Substitutions in a minibinder against a 4-oxalocrotonate tautomerase domain-containing protein

The target is a 4-oxalocrotonate tautomerase domain-containing protein from Micrococcaceae, possibly just one domain of it.

Target sequence: MPHPYPQVLDVQVKDAKTKDTAISTAVQELIPEAVRSRTGISVTRRSITDFQVAVDVSVPCGEIHERVRI

Starting binder sequence: SRMFREARRMWREVIRLIEAGKYSTRELIRLVKEFIRKGERVLREVRREIEEAPSAELERMEFHLKYWLLFARYDLKMLRKRLAEEEAAGN

Predicted complex (target, then binder):
């Protein structure tokens, strides 16, 4: 039975030192689904500490787009 | 940053060739490895420049290069698995 890959991960980052690692880890977890579905990944900043990392049909495969949502 | 634009162009071409399905698995592995080597070189240079004089433009370049390389390493992993399967099947 195939295990579904995640499509959205919420990431809370407490400081700038760990931000890049936490976001990179989330992106790496989503890459299998992004490649399977031929889509890219968006990184949306929700607040100073909260990011949403998602497989996003509006982003071309192999690309990562940054966004700010309030 | 001519080198960043060249790396971007190379990555987009590699994606196009993977999707076209015209090249053998070995040829695709070679192309992805070539992109990884180029991308890693450009990323090191961008990071060196950030250390000397950070800028929003350089940080944007680092962001894209880092993630293109994550995609490429995953593609390489999958292509190597495909090659092993083809060789086991006698292709």
């Amino acid at each position: 039975m195939p295990h579904p890959y995640p499509q959205v991960l919420d990431v809370q980052v407490k400081d700038a030192k760990t931000k890049d690692t936490a976001i990179s880890t989330a992106v790496q977890e989503l890459i299998p689904e992004a490649v399977r579905s031929r889509t890219g990944i968006s990184v949306t900043r929700r607040s100073i500490t909260d990011f949403q990392v998602a497989v996003d049909v509006s982003v071309p495969c192999g690309e990562i787009h940054e966004r700010v949502r309030i | 940053s001519r080198m960043f634009r060249e790396a971007r162009r190379m990555w987009r071409e590699v994606i196009r060739l993977i999707e076209a399905g015209k090249y053998s698995t070995r040829e695709l592995i070679r192309l992805v490895k070539e992109f990884i080597r180029k991308g890693e070189r450009v990323l090191r240079e961008v990071r060196r420049e950030i250390e000397e004089a950070p800028s929003a433009e350089l940080e944007r370049m680092e962001f894209h290069l880092k993630y293109w390389l994550l995609f490429a390493r995953y593609d390489l992993k999958m292509l190597r698995k495909r090659l092993a399967e083809e060789e086991a099947a006698g292709n």

Every structure and every change in binding described here comes from prediction, not from experiment.

Q: What happens when the starting binder takes Phe71 to Ser and Tyr74 to Arg?

A: The modelled interaction gets much weaker, and the start remains the running best. Both rings sit on the binder's third helix. Phe71 lies against the target's Ile31, Ala34, Val35, Ile41, Gly62 and Ile64, and Tyr74 covers its Ile31, Pro32 and Val35. The mutant has no reliable bound position, probably because a small hydroxyl group and a charged chain suit this greasy patch poorly.

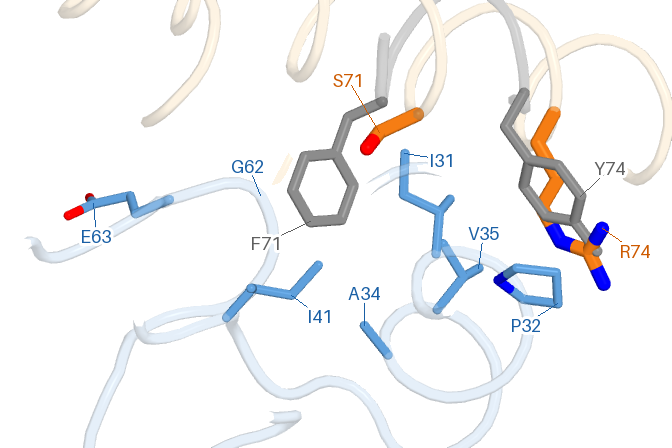
Phe71 to Ser and Tyr74 to Arg near the target's Ile31 and Val35, with old side chains gray, new ones orange and target residues blue. Here and below, any dashes link polar atoms that lie close in one sampled model; the discussion ignores those that don't recur across predictions.

Q: How does the binder fare with Phe63 to Arg?

A: This substitution is predicted to be advantageous, and the mutant becomes the running best. On the third helix, Phe63 rests against the target's Ile64 and Glu66. Arginine trades that packing for a salt bridge with the same Glu66, and an acidic neighbour plausibly favors a positive partner over a ring. Elsewhere, the binder's Glu19 stops packing against the target's Arg38.

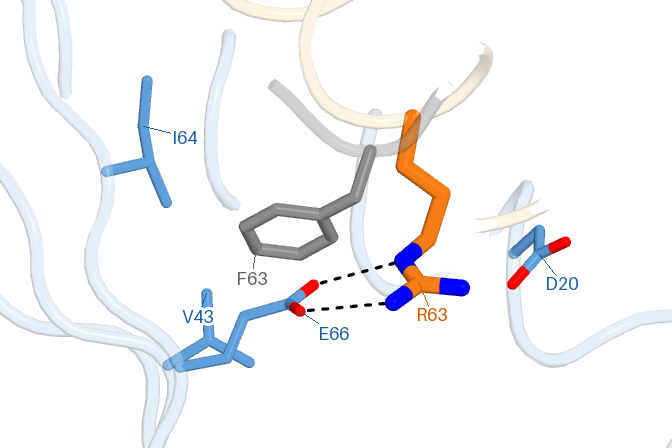
Phe63 to Arg beside the target's Ile64 and Glu66.

Q: With Arg63 in place, what does Tyr67 to Arg do?

A: The modelled interaction gets weaker, so Tyr67 stays. The tyrosine, a helical turn from Arg63, touches the target's Ser24, Val27 and Ile64. Arginine keeps the Ile64 contact and forms salt bridges with the target's Asp20 and Glu66, but leaves Ser24 and Val27. The new charge pairs apparently do not repay the lost ring packing.

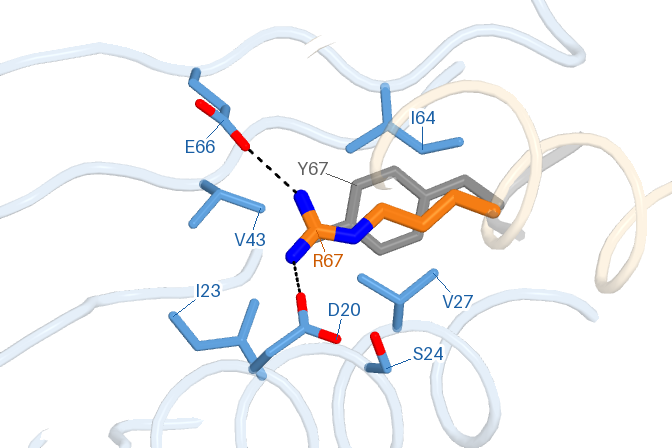
Tyr67 to Arg among the target's Asp20, Ser24, Val27, Ile64 and Glu66.

Q: What follows from Leu70 to Asp together with Phe71 to Gln?

A: The pair is predicted to be severely damaging and is dropped. In the running best, Leu70 leans on the target's Gln28 while Phe71 fills the nonpolar patch next door. The mutant cannot be placed on the target with confidence. Polar groups replacing hydrocarbon are a likely cause, though the two substitutions cannot be judged separately.

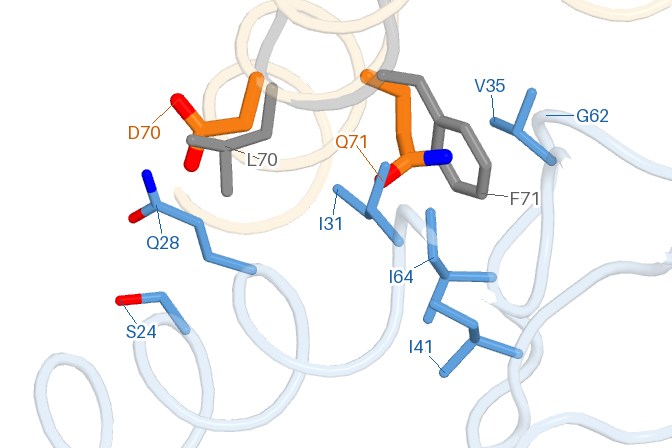
Leu70 to Asp and Phe71 to Gln, overlaid on the earlier pose near the target's Gln28, Ile31 and Ile41.

Q: What is the effect of Asp75 to Phe and Glu87 to Ile?

A: The modelled interaction gets stronger, and both substitutions join the running best. Asp75, on the third helix, only grazes the target's Val35, whereas phenylalanine packs against it. Position 87, further along that helix, makes no lasting target contact with either side chain. Replacing a charge with a ring beside a valine is the likelier explanation, but neither substitution is tried alone.

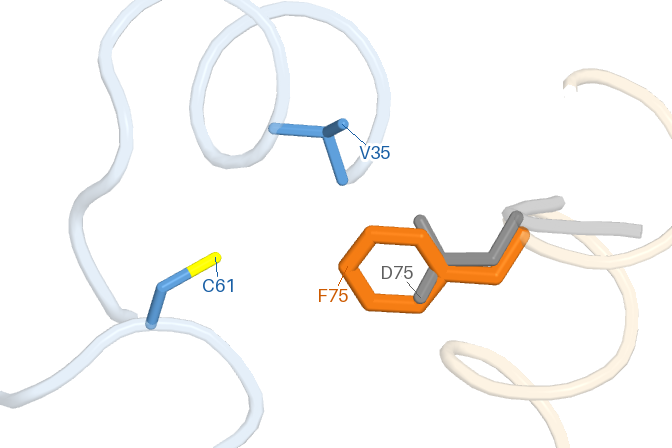
Asp75 to Phe with the target's Val35 and Cys61.

Q: How does a mutant with Arg12 to Glu, Arg63 to Lys, Tyr67 to Phe and Leu70 to Glu compare?

A: The modelled interaction is far weaker, and none is kept. Arg12, on the binder's first helix, forms a salt bridge with the target's Glu63, so glutamate there puts two negative charges together. The rest change little: Lys63 still pairs with the target's Glu66, Phe67 still meets its Val27 and Ile64 and also touches Ser24, and Glu70 still lies on its Gln28. The charge reversal is the leading suspect, without being isolated.

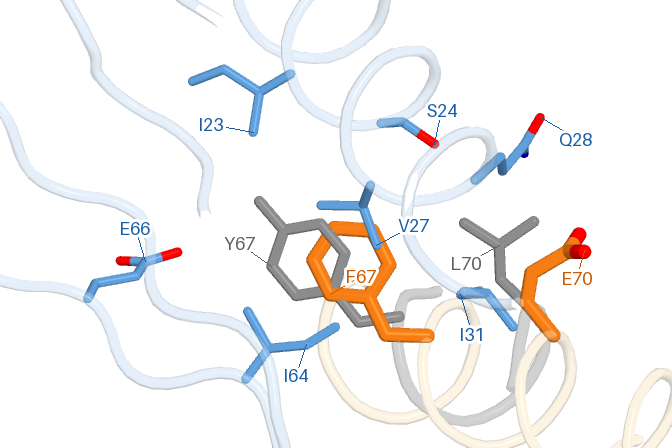
Tyr67 to Phe and Leu70 to Glu near the target's Ser24, Val27, Gln28 and Ile64.

Q: What comes of His64 to Tyr, Tyr67 to Ala, Trp68 to Ala and Phe71 to Asn?

A: Together they are predicted to be highly damaging, leaving the running best unchanged. The binder's His64 and Trp68 only brush the target around its Ile64, but Tyr67 and Phe71 pack firmly there. No dependable complex emerges for the mutant. Stripping so much aromatic surface from the third helix probably leaves too little to seat it.

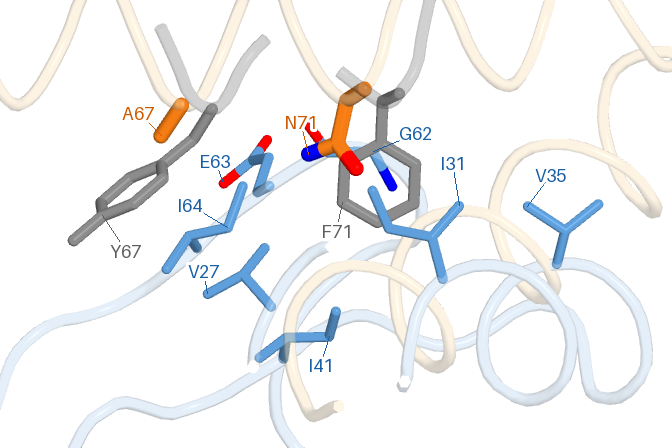
Tyr67 to Ala and Phe71 to Asn, overlaid on the earlier pose near the target's Val27, Ile31 and Ile64.

Q: And Arg63 to Tyr combined with Phe71 to Val?

A: The modelled interaction weakens, and the mutant is set aside. Tyr63 packs on the target's Ile64 and Glu66, with a hydrogen bond to Glu66 replacing the salt bridge. Val71 is nonpolar but short, and reaches only the target's Ile31. The binder's Tyr67 picks up the target's Ile31, Ile41 and Gly62, as though partly filling the vacancy. Size, as well as greasiness, seems to matter at position 71.

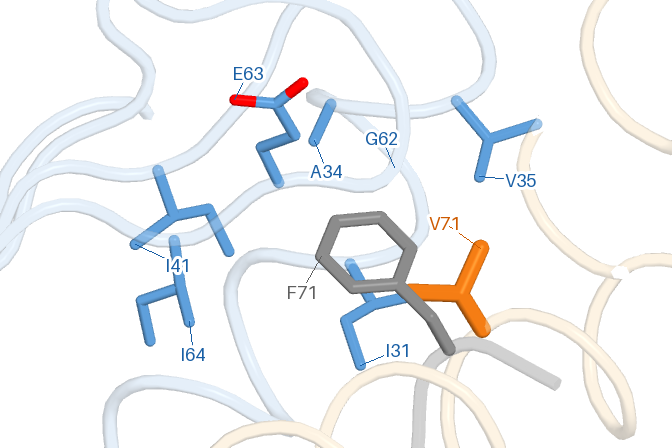
Phe71 to Val facing the target's Ile31, Val35, Ile41 and Ile64.

Q: What do Arg63 to Glu, Leu70 to Ile, Phe71 to Tyr and Met78 to Phe do together?

A: They make the modelled interaction much weaker and are discarded. The binder's Glu63 now faces the target's Glu66, and the binder's Arg82 comes near the target's Arg38, both like-charge pairings. Tyr71 hydrogen-bonds to the backbone of the target's Thr39 but loses its Ile41. Ile70 adds the target's Ile31, while Phe78 merely skims its Val35 and Arg38. Repulsion may well outweigh these small gains.

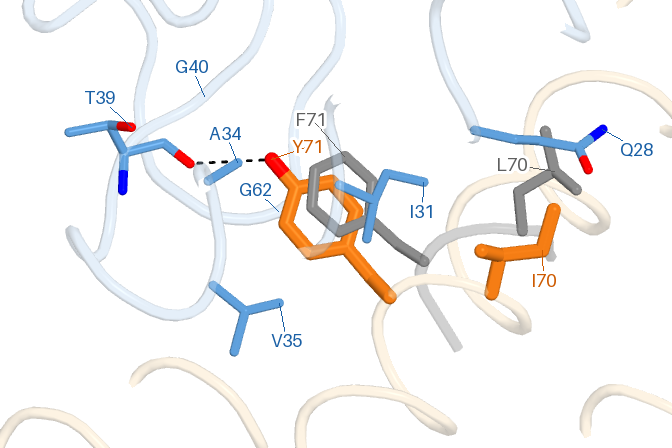
Leu70 to Ile and Phe71 to Tyr near the target's Gln28, Ile31 and Thr39.

Q: What is the result of Arg63 to Ile with Lys66 to Glu?

A: The combination is predicted to be damaging and is not kept. Ile63 touches the target's Asp20 but cannot form the salt bridge to its Glu66. The binder's Lys66 lies loosely by the target's Asp20 and Ser24, and its replacement only grazes Ser24. Losing positive charge opposite this acidic part of the target is a reasonable explanation.

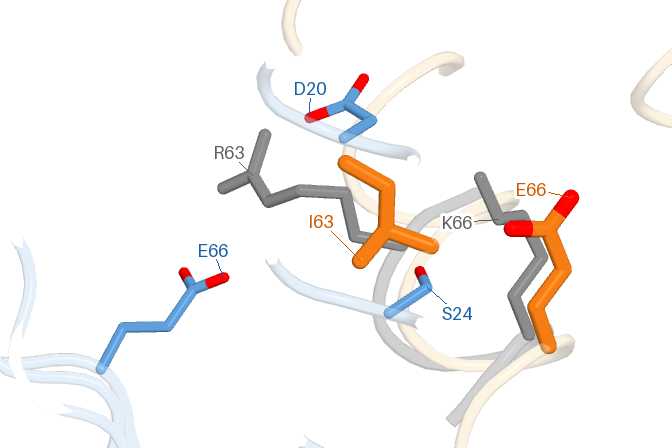
Arg63 to Ile and Lys66 to Glu near the target's Asp20, Ser24 and Glu66.

Q: How does the binder respond to Lys66 to Met, Leu70 to Phe, Phe71 to Ile and Tyr74 to Lys?

A: The modelled interaction gets far weaker, so the running best stands. The binder adopts a different pose. Met66 takes the target's Gln28, formerly Leu70's partner, and Phe70 takes its Ile31, Pro32 and Val35, formerly Tyr74's. Ile71 and Lys74 keep only the target's Val35. The helix appears to slide, with no good substitute for Phe71's broad packing.

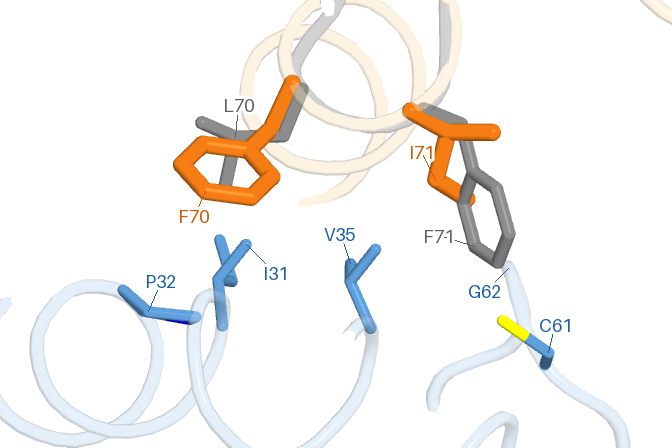
Leu70 to Phe and Phe71 to Ile near the target's Ile31, Pro32 and Val35, with the old binder overlaid on the new pose.

Q: What does Phe71 to Arg do on its own?

A: It is predicted to be severely damaging, and Phe71 stays. The ring's contacts, from the target's Ile31 across to its Ile64, give way to a mutant with no trustworthy placement. This isolates position 71 as sufficient to upset the modelled complex. Arginine is large, but its charge presumably finds no partner among these nonpolar residues.

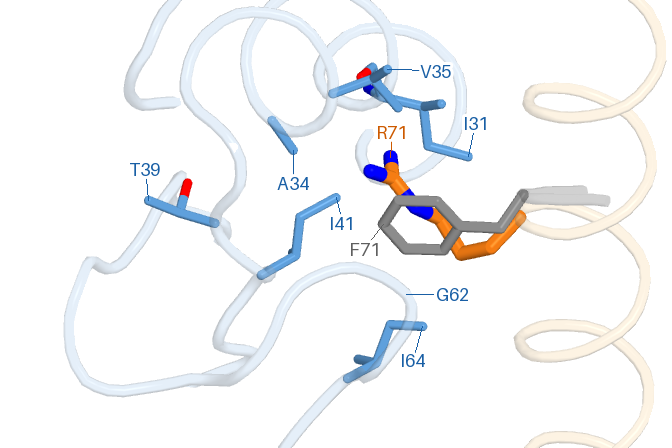
Phe71 to Arg, overlaid on the earlier pose among the target's Ile31, Val35, Ile41 and Ile64.

Q: What about Leu70 to Trp with Tyr74 to Gln?

A: The modelled interaction gets weaker, and both are dropped. Trp70 spreads from the target's Gln28 onto its Ser24 and Ile31, and Gln74 keeps the tyrosine's partners. Elsewhere, the binder's Phe75 gains the target's Arg38 and Cys61, its Ile15 leaves the target's Gly62, and its Arg82 nears the target's Arg38. The contacts give no clear verdict, though glutamine may cover a nonpolar surface less well than a ring.

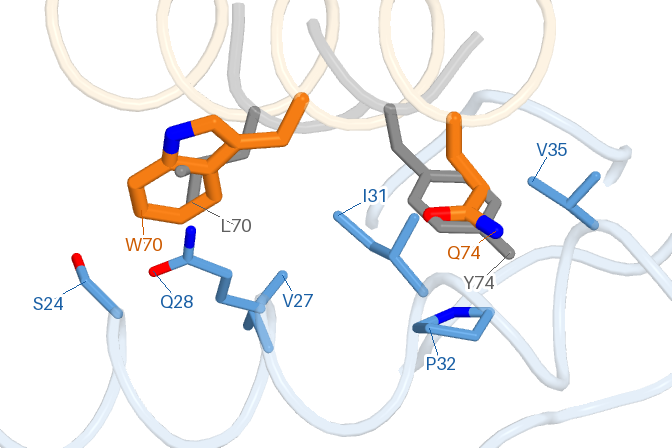
Leu70 to Trp and Tyr74 to Gln along the target's Ser24, Gln28, Ile31 and Pro32.

Q: How do Phe71 to Tyr and Tyr74 to Asn fare?

A: This pair is predicted to be damaging, and the running best is unchanged. Tyr71 keeps all of phenylalanine's partners and hydrogen-bonds to the backbone of the target's Thr39. The short, polar Asn74 holds the target's Ile31 but gives up its Pro32 and Val35. That lost cover may explain the result, although a cost from the added hydroxyl cannot be excluded.

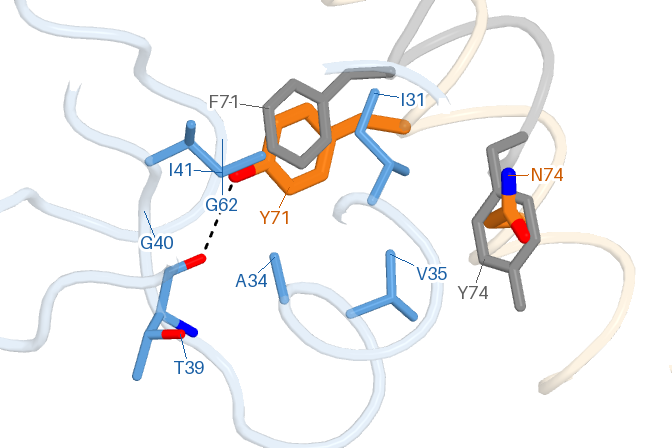
Phe71 to Tyr and Tyr74 to Asn near the target's Ile31, Val35 and Thr39.

Q: What happens with Arg60 to Gly, Leu70 to Phe, Phe71 to Leu and Tyr74 to Gln?

A: The modelled interaction becomes much weaker, and nothing is carried forward. Arg60 has only a glancing contact with the target's Glu66, but glycine can loosen a helix. The rings that cover the target's Ile31 and Val35 from positions 71 and 74 are also gone. The mutant's bound position is too uncertain to say which loss matters most.

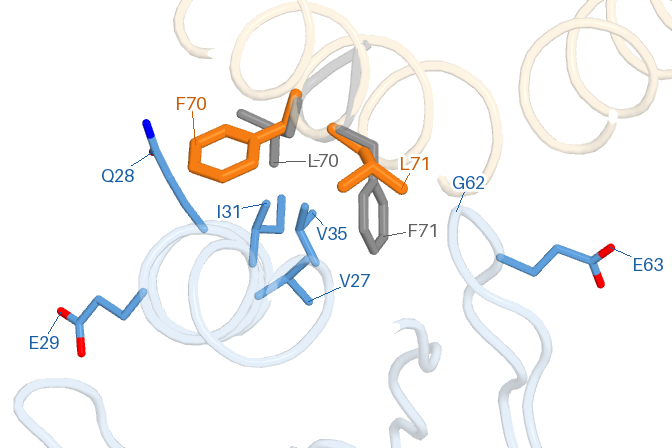
Leu70 to Phe and Phe71 to Leu, overlaid on the earlier pose near the target's Gln28, Ile31 and Val35.

Q: What is the outcome of Arg12 to Trp, Glu19 to Pro, Arg63 to Met and Tyr74 to Phe?

A: The set is predicted to be highly damaging and is left behind. Phe74 preserves the packing on the target's Ile31, Pro32 and Val35. However, Trp12 hardly reaches the target's Glu63 and Met63 merely rests on its Glu66, so both salt bridges disappear. Pro19 grazes the target's Arg38 and may distort the first helix. These changes look costlier than the missing hydroxyl at 74.

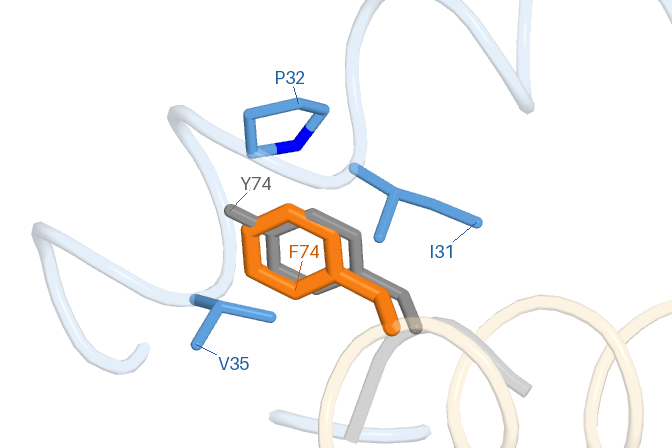
Tyr74 to Phe over the target's Ile31, Pro32 and Val35.

Q: What does Glu19 to Arg do alone?

A: It is predicted to be tolerated, with essentially no change, so the running best keeps Glu19. This first-helix glutamate only brushes the target's Cys61, and arginine is similarly loose against the target's Arg38 and Cys61. The sign of the charge here seems to matter little.

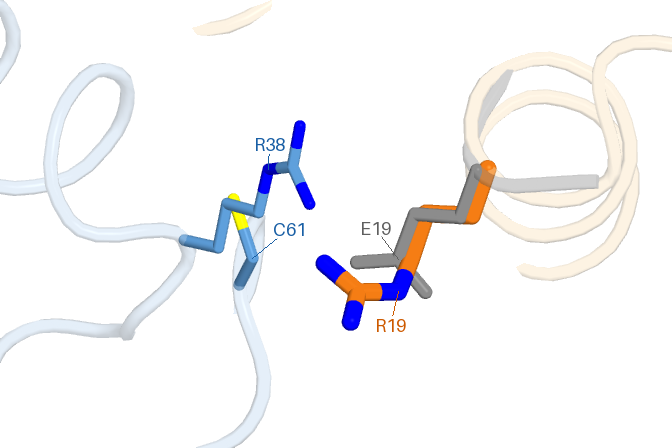
Glu19 to Arg beside the target's Arg38 and Cys61.

Q: What follows from Ile15 to Val, Glu19 to Phe, Tyr23 to Leu and Leu70 to Gln?

A: The modelled interaction gets stronger, and all four enter the running best. Where Leu70 simply leaned on the target's Gln28, Gln70 hydrogen-bonds to it and to both the side chain and backbone of the target's Ser24. Phe19 packs on the target's Arg38 and Cys61. Val15 draws back from the target's Cys61 and Gly62, and position 23, in a binder loop, still has no lasting contact. Gln70 and Phe19 are plausible contributors, but neither is isolated.

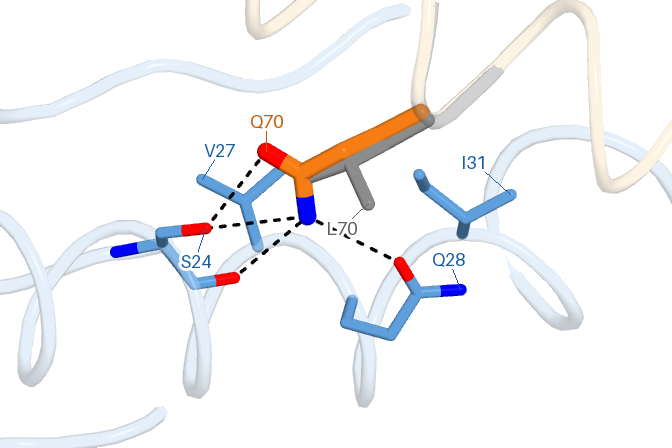
Leu70 to Gln beside the target's Ser24 and Gln28.

This mutant is the best overall, with a confidently modelled interface and a predicted interaction far stronger than the start's. It carries Ile15 to Val, Glu19 to Phe, Tyr23 to Leu, Phe63 to Arg, Leu70 to Gln, Asp75 to Phe and Glu87 to Ile.

Final binder sequence: SRMFREARRMWREVVRLIFAGKLSTRELIRLVKEFIRKGERVLREVRREIEEAPSAELERMERHLKYWLQFARYFLKMLRKRLAEEIAAGN

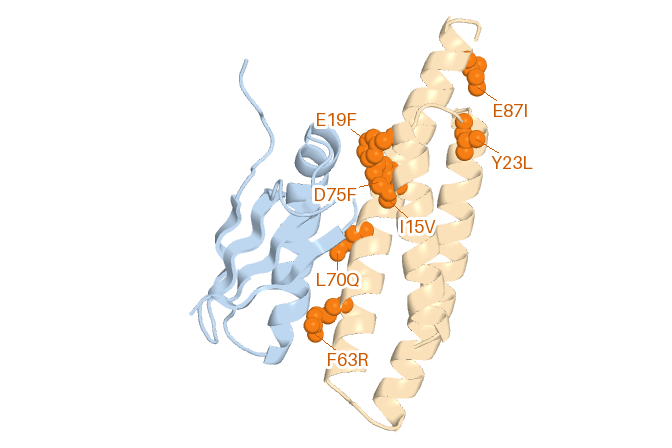
The whole final complex, with the target pale blue, the binder pale orange and side chains that differ from the start as orange spheres.

The predictions favor an aromatic centre on the binder's third helix: Phe71 in the target's patch around Ile31, Val35, Ile41 and Ile64, Tyr67 on its Val27 and Ile64, and Tyr74 over its Pro32. Around that centre, they favor the binder's Arg12 opposite the target's Glu63 and the binder's Arg63 opposite the target's Glu66, while the binder's Trp11 keeps its hydrogen bond to the backbone of the target's Gly62. With less certainty, since each arrives in company, they favor Phe75 on the target's Val35, Phe19 by its Arg38 and Cys61, and a neutral hydrogen-bonding Gln70 by its Ser24 and Gln28. They disfavor small, polar or charged replacements for the central rings, above all at 71, and acidic side chains facing the target's glutamates.